A tryptophan sits on a β-strand at this site on a DUF1850 domain-containing protein from Rhodobacterales, amid other aromatic and aliphatic side chains and loops bearing acidic residues and arginines.

Target sequence: MPAATLSVTEVGSGRTLATFDVPDGAGWCVLWHHSVQGFEVADCYENRDGRMVLVRAHLPDFAAGLDHIPGRGRQVSDGQGGYWIEDIDEAVPGDAYVLRPGAGFVDHRIRMGEAEVSLSGQVSRARARVRIALTGD

Starting 70-residue minibinder: RKVKVVIDTQDDTFYKDFPDERALFRYLKEYAKEAAKKGSASLYRLNKDNFFLRIYVGGELYRYFYRIER

Backbone model:
């Protein structure tokens, strides 16, 4: 299966903040702290046949002791007060999207394996936009 | 019963009132449905009082946490 590249580019400046080689079946996570509650949140994607697919997410538990109500994906406790939503399996239209990294403590970052790159620490201004794209070779 | 909802985004917190929980559910489902026409949307009910809405529209990603304030 062909390899793909995950690229992170600041919109406006055109500056490349990060690139990753992402072979078929490999994944990465975009992480940040919730601006109000402070919990770490993650959206995790995989390269599936050259497509960017959201596969699972880690979310805070806002109300302990209540039953899950199904949405897209399956909610599974992480055993530490948070939840995974697994088997989301939602293709990202265009295999790319733009987000605005949060300032300060929000600290958006990308993690792939051992590598971790801050997005919030690299943008040129508050509310800057960053494009995350998966492209084939 | 009227419900007060806290809406947390990546950058800001907003507040919205609904006549009842059913109105909140209809609003969230309609919002997700309309967003899905232009891109992709997922709506999750995390528990009785908490919802997570993820939207990809116009090449942008939006994440919203809705919490019923009791």

Nothing was measured in the laboratory; every structure and every effect was a computational prediction. Each variant was made from, and compared with, the best design up to that point, called the parent. All mutations were in the binder, whose starting sequence could not be placed reliably on the target.

## Variant 1: A41G

Were the binder to take on A41G, the predicted result would be essentially no change in binding. The mutation removed a methyl group from binder strand 3. Neither version settled into a reliable position, so there were no contacts to compare, and the starting design remained the parent.

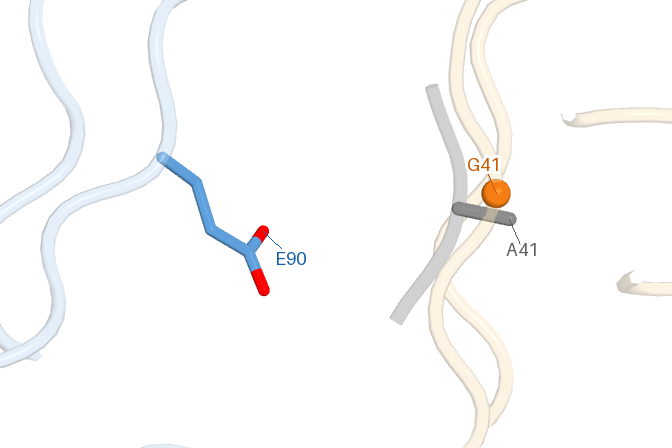
A41G near target E90, with the old side chain in gray, the new one in orange and target residues in blue. Here and below, any dashes link polar atoms that lie close in one sampled model; only those that persist from model to model count as bonds in the text.

## Variant 2: S40A

Predicted affinity for the S40A variant went up. The binder now adopted a defined position, with A40 of strand 3 resting against target E90 and P93. A methyl group may have suited the proline ring and the aliphatic part of the glutamate better than a hydroxyl, which is costly to shield from water. This variant became the parent.

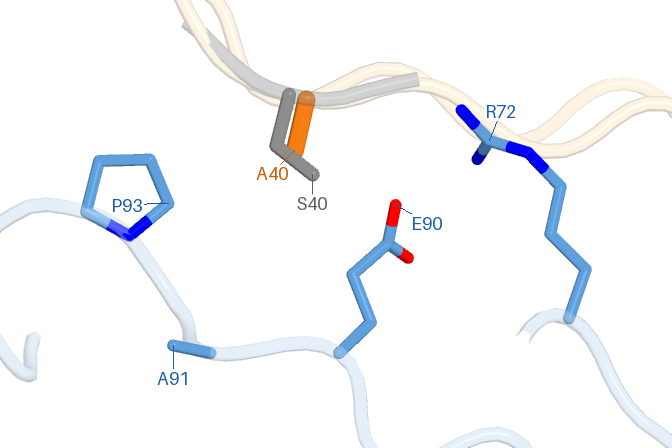
S40A with target R72, E90, A91 and P93.

## Variant 3: D12E+T13F+E60R

It seemed that D12E+T13F+E60R left predicted affinity lower. In the parent, binder loop residue D12 formed salt bridges with target R100 and R127, and T13 grazed target V36. E60, on strand 5, lay against target V98 and paired with R129. The variant had no dependable placement. An arginine facing target R129 may have been repelled, but the three effects could not be separated. The set was discarded.

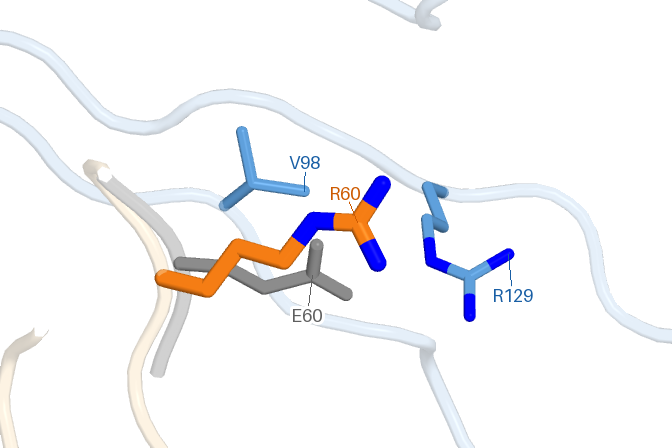
E60R with target V98 and R129.

## Variant 4: Y44T+L46F+Y56K

Were the binder to take on Y44T+L46F+Y56K, the expected result would be a large loss of binding. On binder strand 3, Y44 had contacted target I85, while L46 touched target L59 and shared a backbone hydrogen bond with A63. On strand 4, Y56 had hydrogen-bonded to target Y45 and nestled against V92, P93 and Y97. No convincing complex remained. Losing two rings and bringing a charge to a nonpolar patch were plausible causes, although none was isolated. The parent was kept.

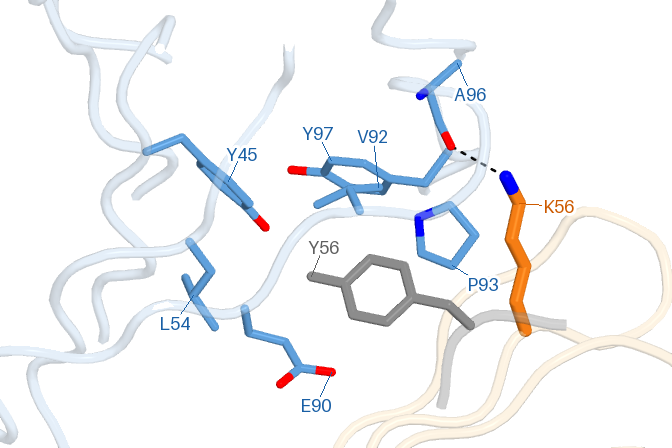
Y56K with target Y45, V92, P93, Y97 and their neighbors.

## Variant 5: D11Y+Y44F+F65L

Predicted affinity for the D11Y+Y44F+F65L variant stayed about the same. Binder position 11 traded a salt bridge with target R100 for packing against it and a hydrogen bond to its backbone. Position 44 moved from target I85 to R72, and position 65 left target H34, F39 and V41 for F62. The binder as a whole shifted, gaining a salt bridge between its R54 and target E90 but losing contacts with target S35 and V36. Gains and losses may have cancelled, and the mutations were not retained.

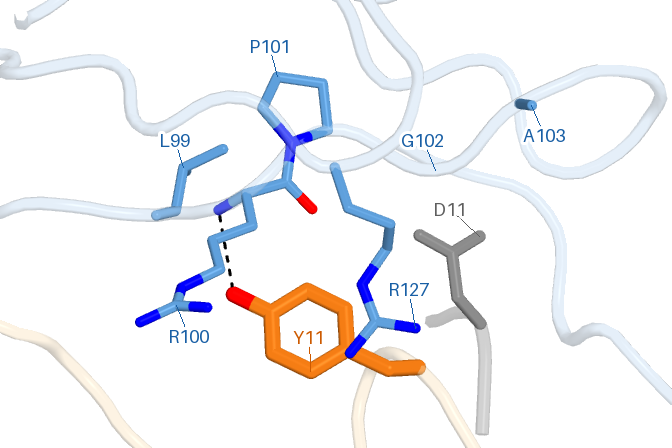
D11Y with target R100, R127 and nearby residues.

## Variant 6: Q10E

It appeared that Q10E left predicted affinity roughly where it was. Binder loop residue Q10 had hydrogen-bonded to the backbone of target R100 and touched R100 and G102, whereas E10 lay against target H108. The salt bridge from binder D11 to target R100 also disappeared. The loop evidently tolerated this rearrangement, but Q10 was kept.

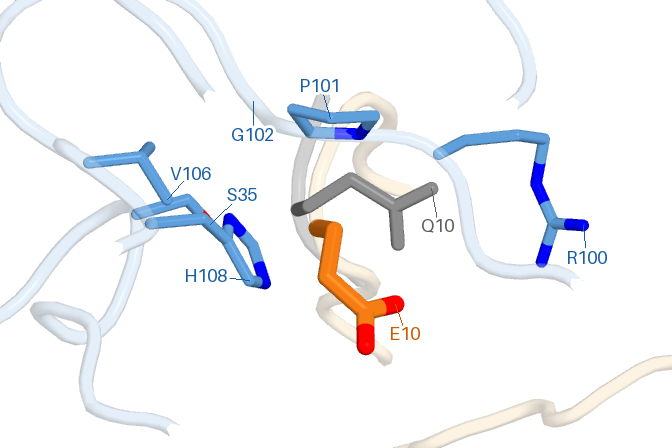
Q10E with target R100, G102, H108 and their neighbors.

## Variant 7: Y44I

Were the binder to take on Y44I, the predicted result would be a loss of binding. The tyrosine had rested on target I85; with isoleucine, the binder's position became uncertain. Hydrophobicity alone was apparently insufficient. A need for an aromatic ring's reach would also fit the phenylalanine tolerated in variant 5 and the threonine in variant 4, although both came with other mutations. Y44 stayed.

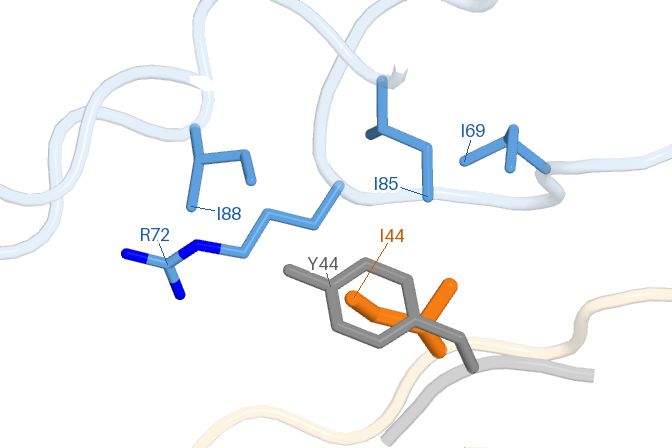
Y44I with target I69, R72, I85 and I88.

## Variant 8: R63T

Predicted affinity for the R63T variant rose sharply. On binder strand 5, R63 had touched target W32, formed a salt bridge with D43 and hydrogen-bonded to H108. Threonine kept only the W32 contact, so the contacts did not explain the gain. Possibly the long, charged arginine cost more to bury than its polar bonds repaid, while a compact, β-branched residue suited the strand. This variant became the parent.

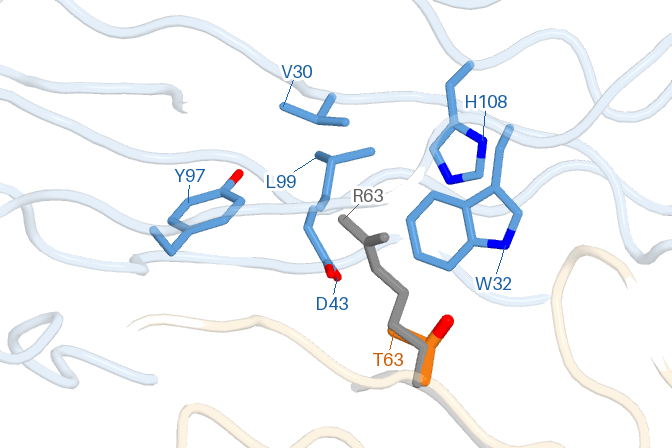
R63T with target W32, D43, H108 and surrounding residues.

## Variant 9: V6T+N50M+F52W

It seemed that V6T+N50M+F52W left predicted affinity higher. Position 6, on binder strand 1, had no consistent target partner before or after. On strand 4, N50 had touched target F62, whereas M50 lay against F39. W52 kept the phenylalanine's contacts with target W32 and L59 and also reached V41, D43 and A57. Elsewhere, binder D8 and Y44 gained hydrogen bonds to target H34 and the R72 backbone, respectively, while binder T63 lost contact with target W32.

Fuller coverage of this largely nonpolar surface was a reasonable explanation, but no single mutation could be credited. All three were carried into the new parent.

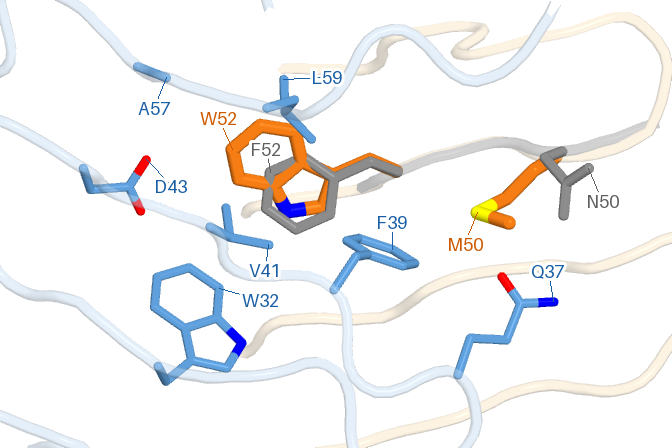
F52W and N50M with target W32, F39, V41, D43, A57 and L59.

## Variant 10: S42N

Were the binder to take on S42N, the expected result would be little change in binding. On strand 3, S42 only brushed target R72 and E90. Asparagine added a hydrogen bond to E90, while binder R45 lost its salt bridge with target D67. The new bond may have done little more than replace bonds to water. The mutation was not kept.

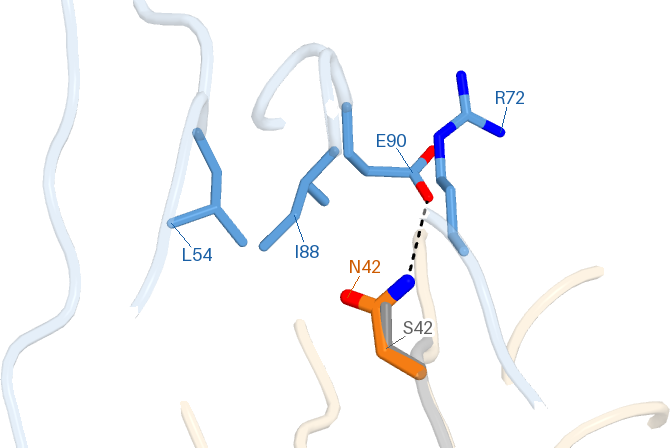
S42N with target L54, R72, I88 and E90.

## Variant 11: T9S

Predicted affinity for the T9S variant went down. Binder loop residue T9 had made a backbone hydrogen bond with target S35, whereas S9 merely skimmed target R100. Binder Q10 took over the bond to S35 and gave up its contacts with target G102, H108 and the R100 backbone. The threonine's methyl group may therefore have helped hold the loop in register. T9 was retained.

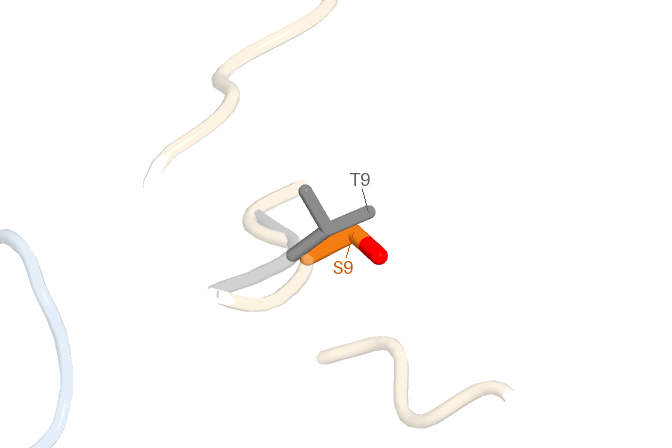
T9S, with no target residue close enough to be drawn.

## Variant 12: R45H+L61W+F65Y

It appeared that R45H+L61W+F65Y left predicted affinity much lower. Binder R45 had paired with target D67. On strand 5, L61 had lain against target Y97 and shared a backbone hydrogen bond with V98, while F65 contacted target W32, H34 and F39. The variant could not be positioned with confidence. Variant 10 had lost the D67 salt bridge without harm, so crowding by the two larger side chains was a likelier, though untested, cause. The parent was unchanged.

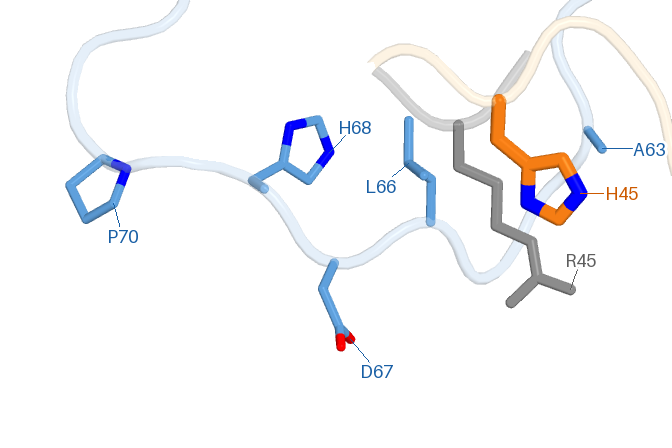
R45H with target D67 and nearby A63, L66, H68 and P70.

## Variant 13: T13I

Were the binder to take on T13I, the predicted result would be weaker binding. On strand 2, isoleucine turned a glancing contact with target V36 into firmer packing. However, binder D8 lost its contacts with target H34 and V36, and T9 lost its backbone bond to target S35. New hydrogen bonds from binder D8 and Q10 apparently did not compensate. Extra bulk may have displaced the loop, which would also fit T13F in variant 3. The mutation was dropped.

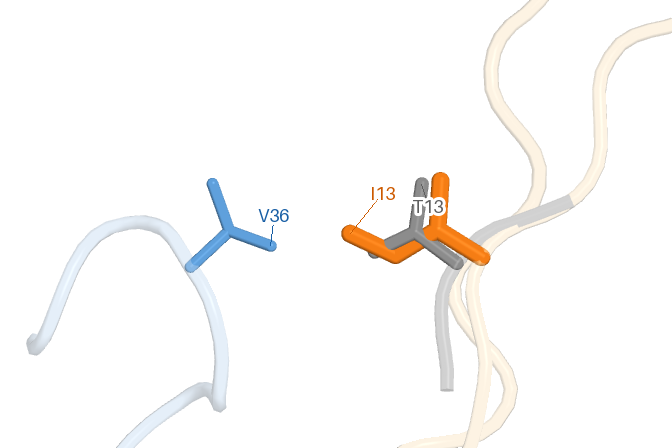
T13I with target V36.

## Variant 14: D12E+A41Y+E60W

Predicted affinity for the D12E+A41Y+E60W variant fell. Binder D12 had bridged target R100 and R127, but E12 paired only with R127. Y41, like the alanine, made only slight contact with target E90. W60 lay against target V98 and R129 without the former salt bridge. D12E had now appeared in two weakened variants, hinting that the shorter acid fitted the arginine pair better, but neither isolated it. The set was not adopted.

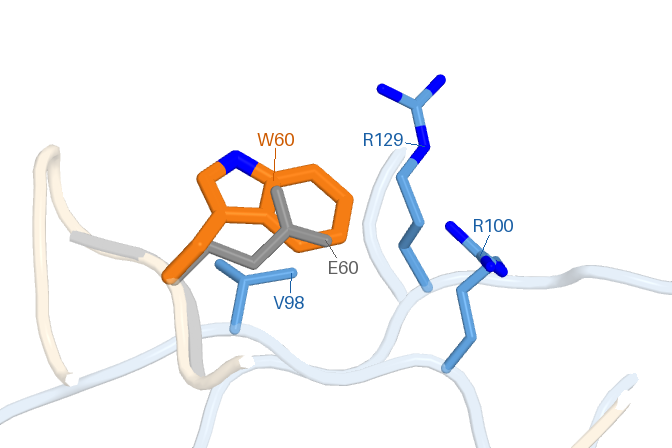
E60W with target V98, R100 and R129.

## Variant 15: S42Y

It seemed that S42Y left predicted affinity far lower. Unlike the marginally engaged serine, tyrosine pressed against target E90 and hydrogen-bonded to the A91 backbone. The binder shifted, and although strand 3 made new contacts, D8, T9 and Q10 lost interactions with target V36, S35 and R100, respectively. Since asparagine had been tolerated, the ring was probably too large for the original arrangement. S42 stayed.

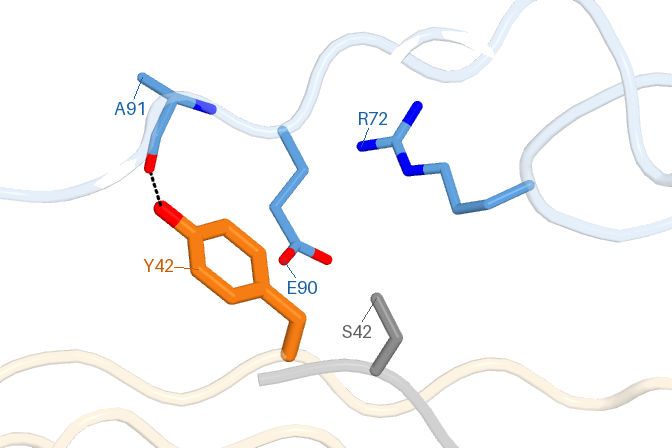
S42Y with target R72, E90 and A91.

## Variant 16: Y15F

Were the binder to take on Y15F, the expected result would be no appreciable change in binding. Neither residue at this strand 2 position had a lasting contact with the target, so the hydroxyl was probably unimportant to the interface. The salt bridge between binder R45 and target D67 again vanished without evident cost. The parent was kept.

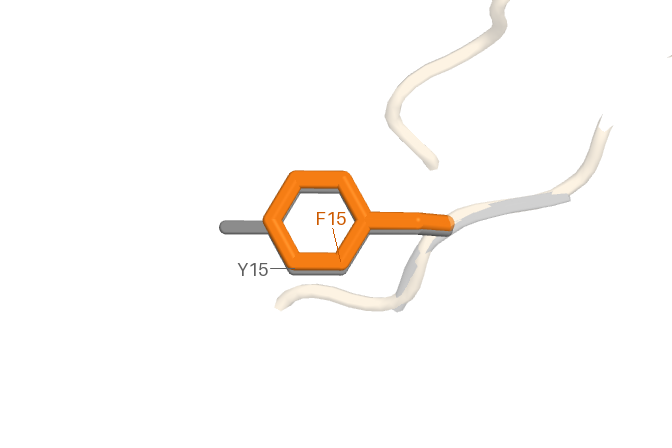
Y15F, with no target residue near enough to be shown.

## Variant 17: E60F

Predicted affinity for the E60F variant stayed about level. Phenylalanine preserved the contact with target V98 and replaced the salt bridge to R129 with packing. An aromatic ring can lie favorably against arginine, which may have offset the lost charge pair. This suggested that losing that pair did not by itself explain variants 3 and 14. E60 was retained.

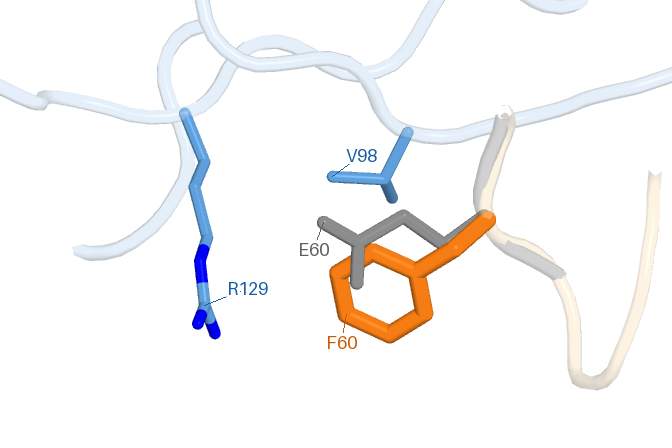
E60F with target V98 and R129.

## Final design and preferences of the target

The best design was variant 9, carrying V6T+S40A+N50M+F52W+R63T. It had a confidently modelled interface and far better predicted binding than the starting design.

Final sequence: RKVKVTIDTQDDTFYKDFPDERALFRYLKEYAKEAAKKGAASLYRLNKDMFWLRIYVGGELYTYFYRIER

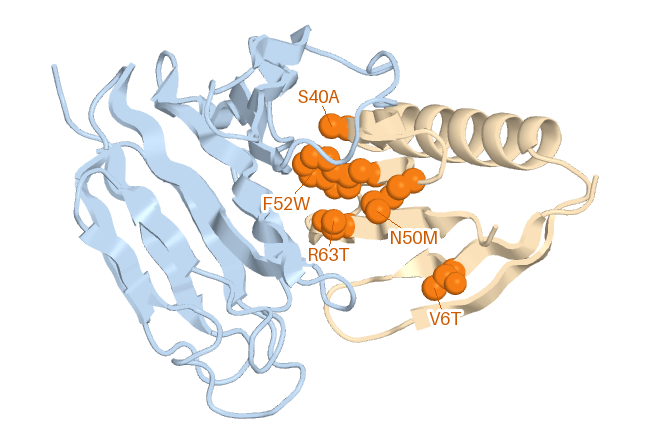
The final complex, with the target in pale blue, the binder in pale orange and side chains that differ from the start as orange spheres.

The predictions favored large nonpolar side chains over the target surface around W32, F39, V41 and L59, supplied by binder M50, W52 and F65, with L46 alongside. Aromatic residues seemed suitable at binder position 44, against target I85, and at 56, against target Y45, V92 and Y97. Backbone hydrogen bonds tied binder L43 to target G71, and binder G59 and L61 to target V98. Charge pairs joined binder R54 to target D43, and binder D11 and D12 to target R100 and R127. The individual importance of most of these contacts was not tested.

The clearest single preferences were for small side chains: alanine at binder position 40, threonine rather than arginine at 63, and threonine at 9, where it appeared to steady the loop. The salt bridges from binder R45 and E60 seemed dispensable. The predictions argued against isoleucine at 44, and against added bulk at 13 or a large ring at 42, where new local contacts came at the expense of the binder loop's hold on target S35 and V36.